Client: The target is an MGMT family protein from Candidatus Saccharibacteria: MVNNGNLQQAVYKLMSILPAEKVTTYGDLAVMAGSPGAARIVGGIAHSGPEELPWHRLVNVQGGLAIGYPGGQDAQRQLLAHDGIDCDNQYRVCDFATRRWRPKL

The starting minibinder is: MSKEDIFEFAELVLEFYGESPEVRELAERAIAKLKARGIEPYVFEGVEGPPSPEDVEIIISLLREFLAEN

Computed backbone of the complex, before any changes:
Amino acid sequence: MVNNGNLQQAVYKLMSILPAEKVTTYGDLAVMAGSPGAARIVGGIAHSGPEELPWHRLVNVQGGLAIGYPGGQDAQRQLLAHDGIDCDNQYRVCDFATRRWRPKL
Amino acid sequence: MSKEDIFEFAELVLEFYGESPEVRELAERAIAKLKARGIEPYVFEGVEGPPSPEDVEIIISLLREFLAEN
Repeated sequence: MVNNGNLQQAVYKLMSILPAEKVTTYGDLAVMAGSPGAARIVGGIAHSGPEELPWHRLVNVQGGLAIGYPGGQDAQRQLLAHDGIDCDNQYRVCDFATRRWRPKL
Repeated sequence: MSKEDIFEFAELVLEFYGESPEVRELAERAIAKLKARGIEPYVFEGVEGPPSPEDVEIIISLLREFLAEN
């Protein structure tokens, strides 16, 4: 049986080391955390995650911001802007391919 | 994992895997318990499409844990 706690711990660790000015995706976190098919679970983990982690830099596979982000996509965009990460008018991270975190594992 | 997330997960597995009597029974029990507590689902839209088999496995585990709580 897969334990949600192990996945949660790994996701929190990954978010804690997410480099400045980079973003990551739900699917990428799931892969890096050892549960490659669990992107939806990662979303739930993020929703309830500690506020000090950079959840605003968690985006979808198109670089799109979370519709359900607290305060809406505008709030997430403002937080990203404070990090130096620009978003377009459709709430997608600009230069997403470069911004997307690709750590060596 | 919030109870609102668990509600959404129960609805997802019911929608996409509810033809399985085991999944349907588990999801319906969880939804009934959540509704009795006045909890509403939180819609997560960061991932599209049906939950993957691995998502389903974890969701089933979460639902069983929730149903086992007092």

Where do they meet?

Consultant: Mainly along target residues Ser35 to Ser48, including Arg40, Ile41 and His47, with Tyr26 nearby. The binder uses its first and third helices and a long loop. All structures and binding outcomes here are computed estimates, not measurements.

Client: Round 1 is E48M, E54D and D55K. Binder Glu48 grazes target Arg40, Glu54 hydrogen-bonds to target Ser35 and Gly37, and Asp55 to the Arg40 and Ile41 backbone. Does binding improve?

Consultant: No, predicted binding is far worse, with no reliable pose. Lysine probably suits neither those backbone amides nor the positive arginine, though three changes share the blame.

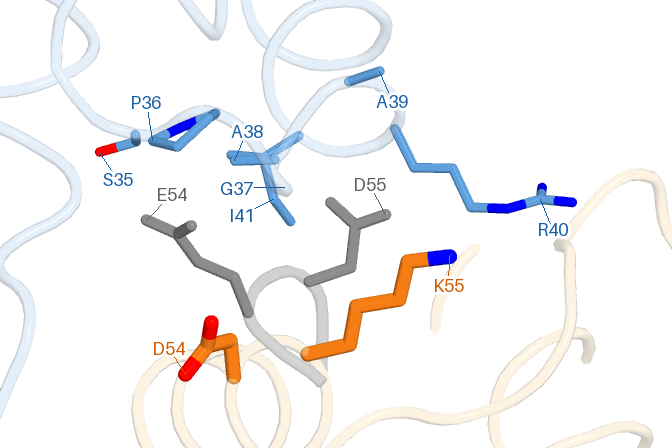
D55K and E54D overlaid on the earlier pose near target Ser35 to Ile41, with old side chains gray, new ones orange and the target blue. Dashes in these pictures mark polar contacts in a single prediction; some don't hold up in repeat predictions, and the text doesn't count them.

Client: Round 2 tries F44Y, D55P and I59A. Phe44 rests against target Tyr26 and Gly43, Asp55 against Arg40, and Ile59 against Ile41. Is engagement stronger?

Consultant: No, it is modelled as much weaker, without a convincing pose. Proline removes the acid and alanine shrinks a hydrophobic contact; either could matter.

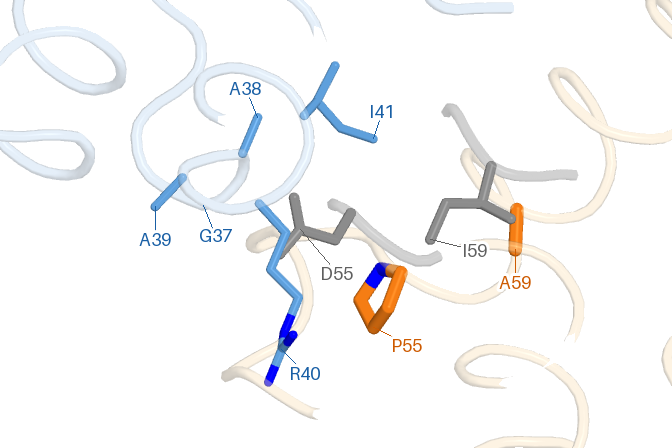
D55P and I59A overlaid on the earlier pose beside target Gly37 to Ile41.

Client: Round 3 brings E45Y, V47Q and D55E. Glu45 brushes target Ile67, Val47 touches Tyr26, Ala39 and Arg40, and Asp55 sits by Ala38 and Arg40. Are they deleterious?

Consultant: No, they are predicted to be advantageous, and this becomes the working design. Tyr45 covers target Tyr26, Ala39, Arg40 and Gly43, while Gln47 keeps a backbone hydrogen bond to Arg40. Glu55 bonds to the Ala39 and Arg40 backbone and forms a salt bridge with Arg40. The added ring and longer acid plausibly both help.

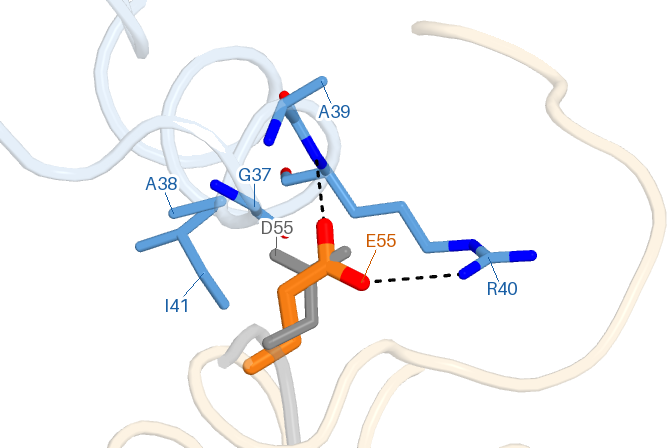
D55E beside target Gly37 to Ile41.

Client: Round 4 is F9H, E48W and E55F. Phe9 lies against target Arg40 and Ile41, Glu48's backbone bonds to Arg40, and Glu55 makes the salt bridge. Does it bind better?

Consultant: No, far worse in the prediction, and no pose is trustworthy. Phenylalanine cannot reproduce the acid's bonds, and histidine offers Ile41 a less hydrophobic partner.

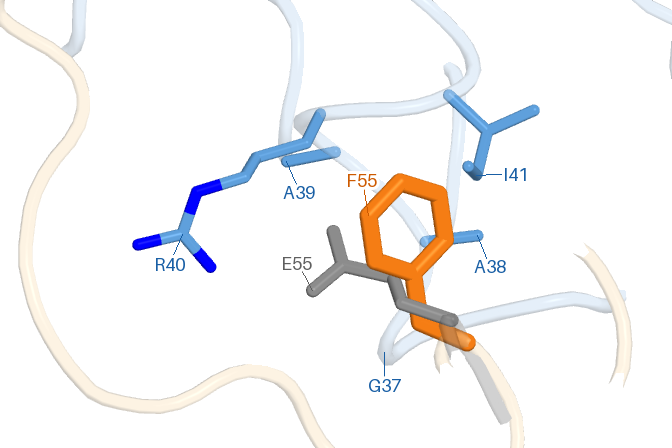
E55F overlaid on the earlier pose near target Arg40 and Ile41.

Client: Round 5 combines F9K, Y45W and Q47E. All three old residues touch target Arg40, and Tyr45 also covers Tyr26. Will it engage more strongly?

Consultant: No, computed binding falls sharply, leaving no clear pose. Lysine may repel Arg40, and tryptophan may be too bulky.

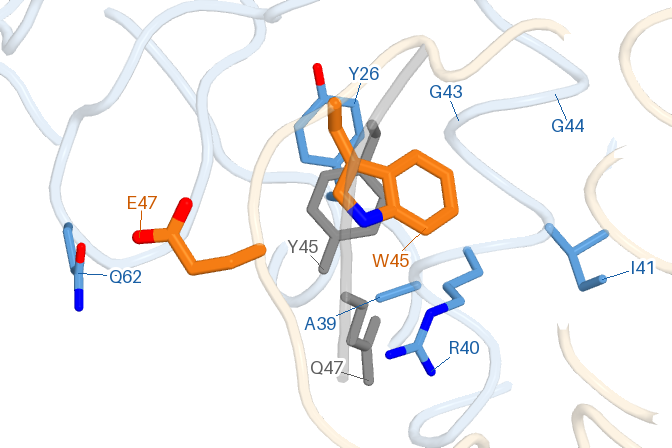
Y45W and Q47E near target Tyr26, Ala39 and Arg40.

Client: Round 6 has Y45F, E55M and L62Q. Tyr45 and Glu55 both contact target Arg40, while Leu62 skims Asn4. Is this harmful?

Consultant: Yes, severely so by prediction, with no dependable pose. Methionine has reach but no charge, which may be explanation enough, so the tyrosine hydroxyl's value stays unknown.

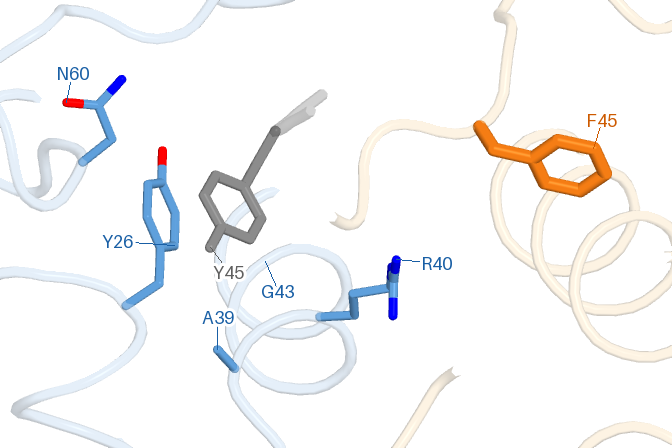
Y45F overlaid on the earlier pose near target Tyr26, Arg40 and Asn60.

Client: Round 7 tries F9D, L12V and Q47A. Each old residue leans on target Arg40, and Phe9 also on Ile41. Does binding rise?

Consultant: No, it is expected to drop steeply, and the pose is uncertain. All three side chains shrink, probably stripping away cover that an extra acid cannot replace.

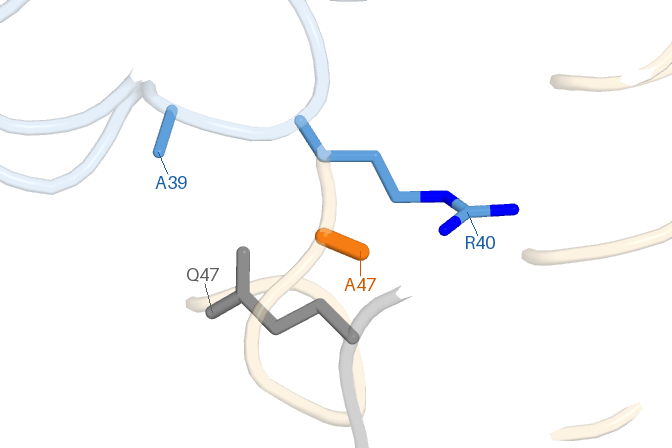
Q47A beside target Ala39 and Arg40.

Client: Round 8 is E15Q, F16Y and E54S. Glu15 and Phe16 have no steady target contact; Glu54 touches target Val2 and bonds to Ser35 and Gly37. Is engagement stronger?

Consultant: Yes, it is modelled as stronger, and the working design takes all three. Ser54 bonds to the target's Pro36 backbone, Gln15 and Tyr16 remain off the interface, and Tyr45 loses target Gly43. These contacts do not clearly explain the gain.

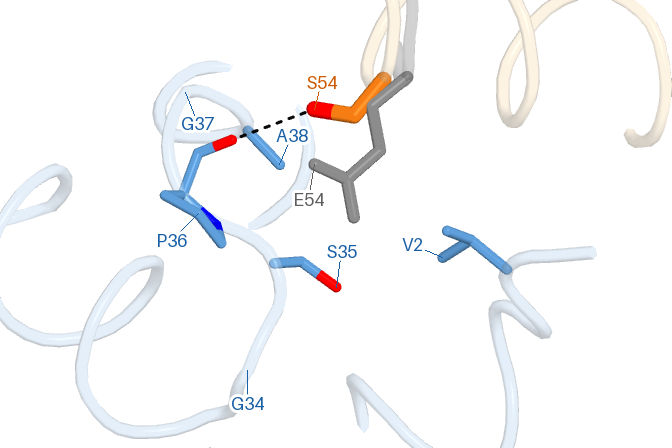
E54S near target Ser35, Pro36 and Gly37.

Client: Round 9 brings F44Y, Q47A and I59L. Phe44 now nestles among target Tyr26, Gly43, His47, Ala66 and Gly68 to Pro70. Gln47's backbone bonds to Arg40, and Ile59 touches Ile41. Are they deleterious?

Consultant: Yes, the predicted loss is large. Tyr44 keeps most contacts and adds a backbone bond to target Ile67, and Leu59 still meets Ile41. However, Ala47 loses the bond to Arg40, binder Leu12 leaves Arg40, and binder Ser52 loses its bond to Gly37. A looser hold around the arginine may be responsible.

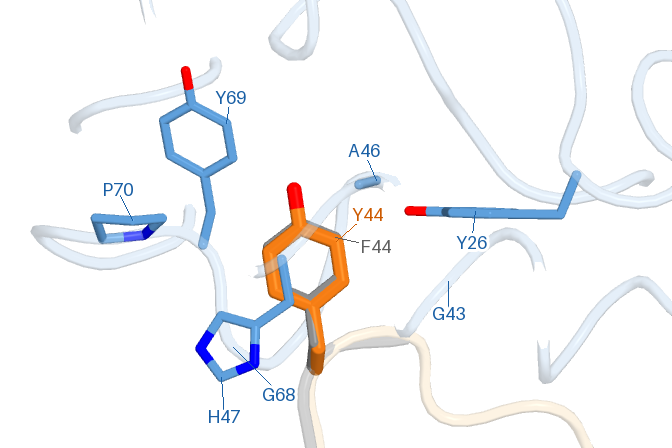
F44Y among target Tyr26, His47, Gly68 and Tyr69.

Client: Round 10 combines S2Y, S54P and E55R. Ser2's backbone bonds to target Ser48, Ser54 to Pro36, and Glu55 pairs with Arg40. Does it bind better?

Consultant: No, the prediction is far worse, with no settled pose. Arginine facing arginine probably turns attraction into repulsion.

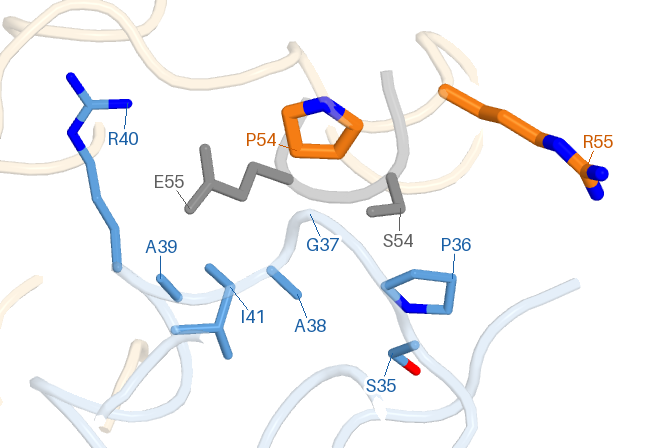
E55R and S54P overlaid on the earlier pose near target Pro36 and Arg40.

Client: Round 11 is S2G, D5N and S54L. Ser2 bonds to target Ser48, Asp5 to His47, and Ser54 to Pro36. Will it engage more strongly?

Consultant: No, about as strongly in the model, so the working design stands. Gly2 keeps the backbone bond, which needs no side chain. Asn5 bonds to target His47 and Ser48, and Leu54 trades its hydrogen bond for contact with Val2 and Ser35. These positions seem tolerant.

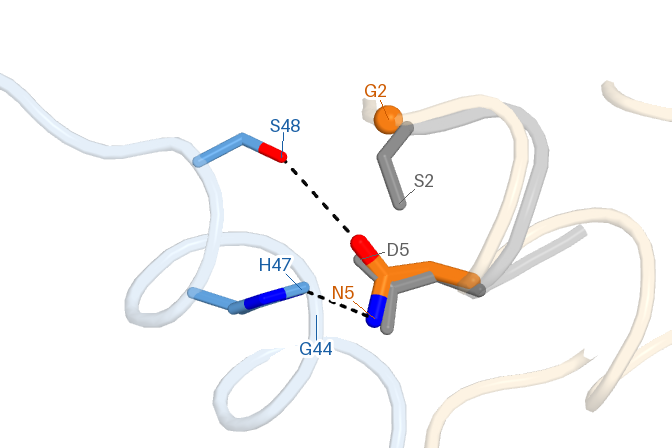
D5N and S2G beside target Gly44, His47 and Ser48.

Client: Round 12 tries F9I, E11S and S54E. Phe9 covers target Arg40 and Ile41, Glu11 has no lasting contact, and Ser54 bonds to Pro36. Does this hurt?

Consultant: Yes, predicted binding suffers greatly, and no firm pose emerges. Earlier designs accommodate Glu54, so suspicion falls on Ile9: hydrophobicity without the flat ring may not suffice.

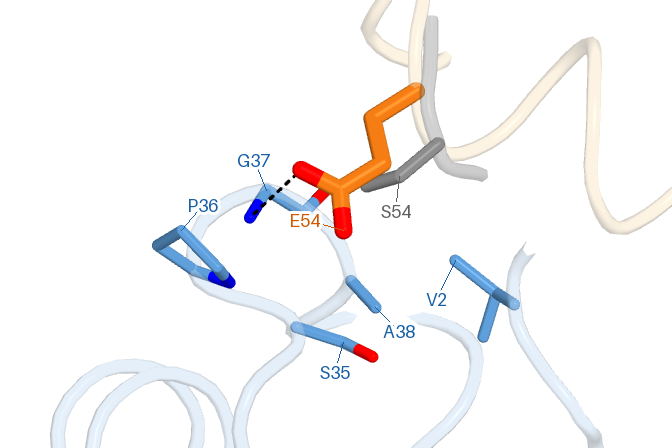
S54E near target Ser35, Pro36 and Gly37.

Client: Round 13 has F9D, L12D and Y42N. Phe9 and Leu12 flank target Arg40; Tyr42 lies on His47 and bonds to the Gly68 backbone. Does binding improve?

Consultant: No, it is computed to be far worse, without a credible pose. Acids near an arginine sound attractive, but these replace nonpolar packing, and asparagine probably lacks tyrosine's reach.

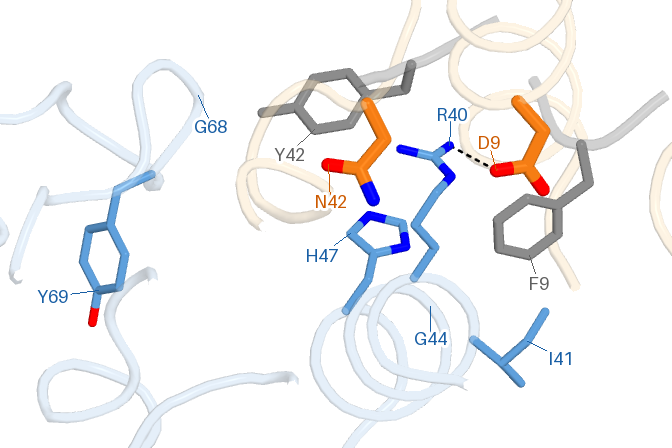
Y42N and F9D near target Arg40, Ile41, His47 and Gly68.

Client: Round 14 is Y45I, G46A and S54L. Tyr45 touches target Tyr26, Ala39, Arg40 and Asn60, Gly46 grazes Ile67, and Ser54 bonds to Pro36. Is engagement stronger?

Consultant: No, it is predicted to be much weaker. Ile45 moves to target Ala66 and Ile67, Ala46 has no steady contact, and Leu54 touches Ser35. Binder Phe44 also loses target Tyr26. Since round 11 tolerates Leu54, the loop substitutions are the likelier cause.

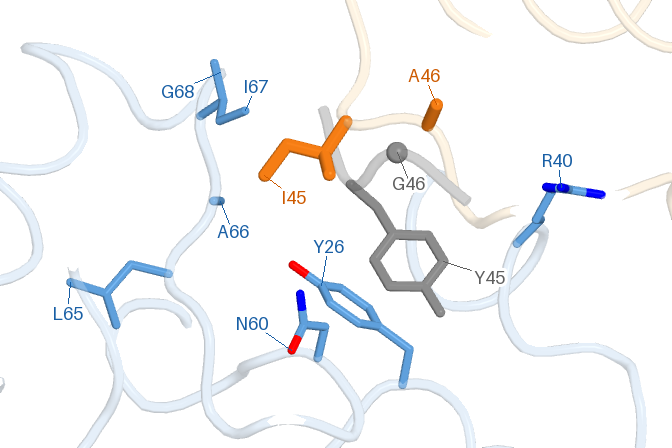
Y45I and G46A near target Tyr26, Arg40, Ala66 and Ile67.

Client: Round 15 brings L12N, Y42L and E55S. Leu12 and Glu55 contact target Arg40, and Tyr42 contacts His47 and Gly68. Are they deleterious?

Consultant: Yes, heavily in the prediction, with no reliable pose. Serine cannot form the salt bridge, and leucine lacks tyrosine's hydroxyl; both may contribute.

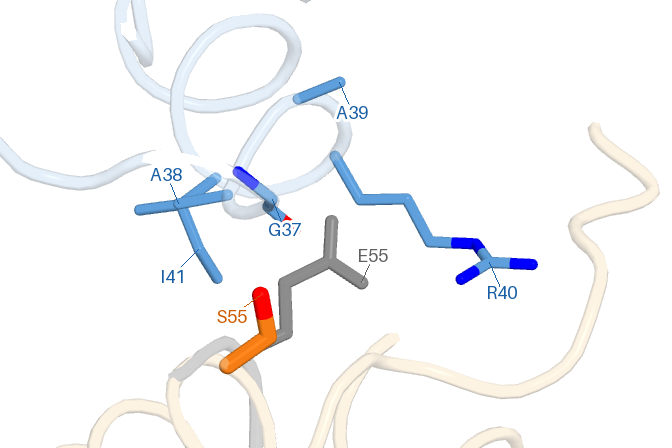
E55S overlaid on the earlier pose beside target Gly37 to Ile41.

Client: Round 16 combines Y45R, P50L and S54N. Tyr45 spans target Tyr26 to Arg40, Pro50 barely reaches Arg40, and Ser54 bonds to Pro36. Does it bind better?

Consultant: No, modelled binding is far worse. Leu50 and Asn54 keep their predecessors' contacts, but Arg45 touches only target Ile67, and binder Phe44 loses its backbone bond to Gly68. Losing the ring seems to unsettle the loop.

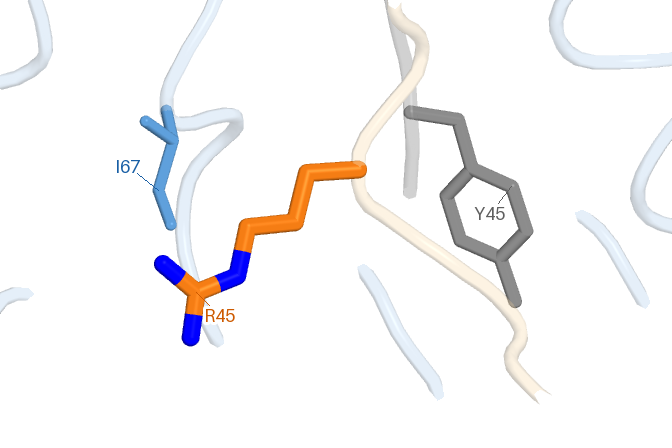
Y45R near target Ile67, with the old binder overlaid on the new pose.

Client: Round 17 tries S54L, E55W and E57W. Ser54 bonds to target Pro36, Glu55 pairs with Arg40, and Glu57 brushes the target's Met1. Will it engage more strongly?

Consultant: No, much less strongly by prediction, and the pose is unresolved. Trp55 is the main suspect, replacing a hydrogen-bonding acid with uncharged bulk.

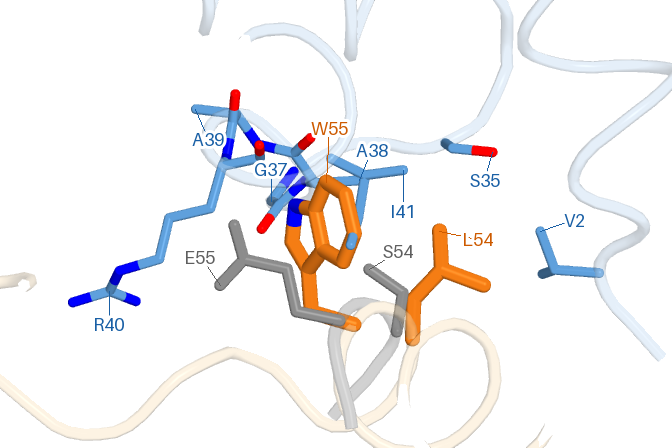
E55W and S54L overlaid on the earlier pose near target Ser35 and Arg40.

Client: Round 18 is F7A, V13L and S52T. Phe7 and Val13 have no steady target contact, while Ser52 bonds to the backbone of target Gly37. Is this deleterious?

Consultant: No, it is predicted to help, and becomes the working design. Thr52 keeps that bond, Ala7 and Leu13 stay off the interface, and Ser54 loses its bond to target Pro36. The contacts leave the gain unexplained.

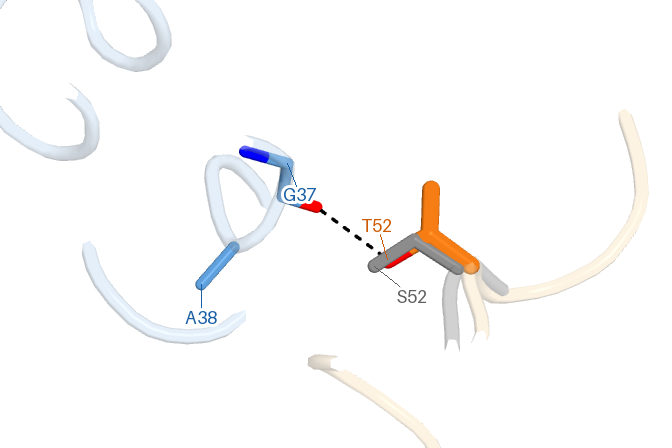
S52T beside target Gly37 and Ala38.

Client: Which design is best overall?

Consultant: That one, carrying the substitutions from rounds 3, 8 and 18. It has a confident modelled interface and far better predicted binding than the start: MSKEDIAEFAELLLQYYGESPEVRELAERAIAKLKARGIEPYVFYGQEGPPTPSEVEIIISLLREFLAEN

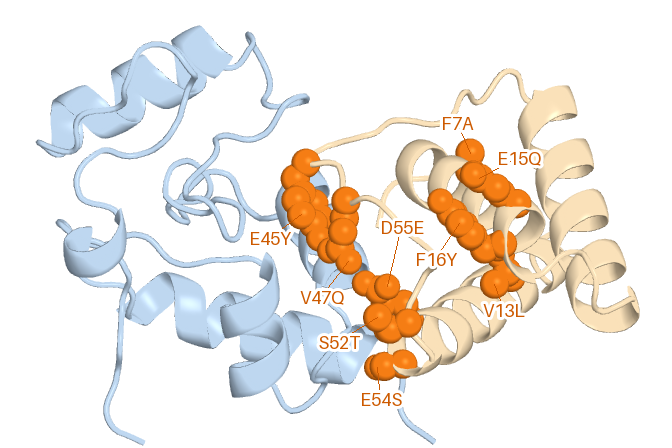
The final complex, with the target pale blue, the binder pale orange and side chains that differ from the start as orange spheres.

Client: What does this target want from a binder?

Consultant: The predictions favor surrounding target Arg40. That means an acid at binder position 55, with glutamate supplying the salt bridge, a phenylalanine ring at 9, and backbone hydrogen bonds from loop residues 47 to 50. They also favor binder Tyr42, Phe44 and Tyr45 spread over target His47, Gly68 and Tyr26, hydrophobic Ile58 and Ile59 against target Ile41, and a small hydroxyl side chain at 52 for target Gly37.

Binder positions 2, 5 and 54 look more forgiving. The predictions argue against giving up the acid at 55, replacing the rings at 9, 42 or 45, or putting positive charges beside target Arg40. Because substitutions always come in threes, each single-position preference remains an inference.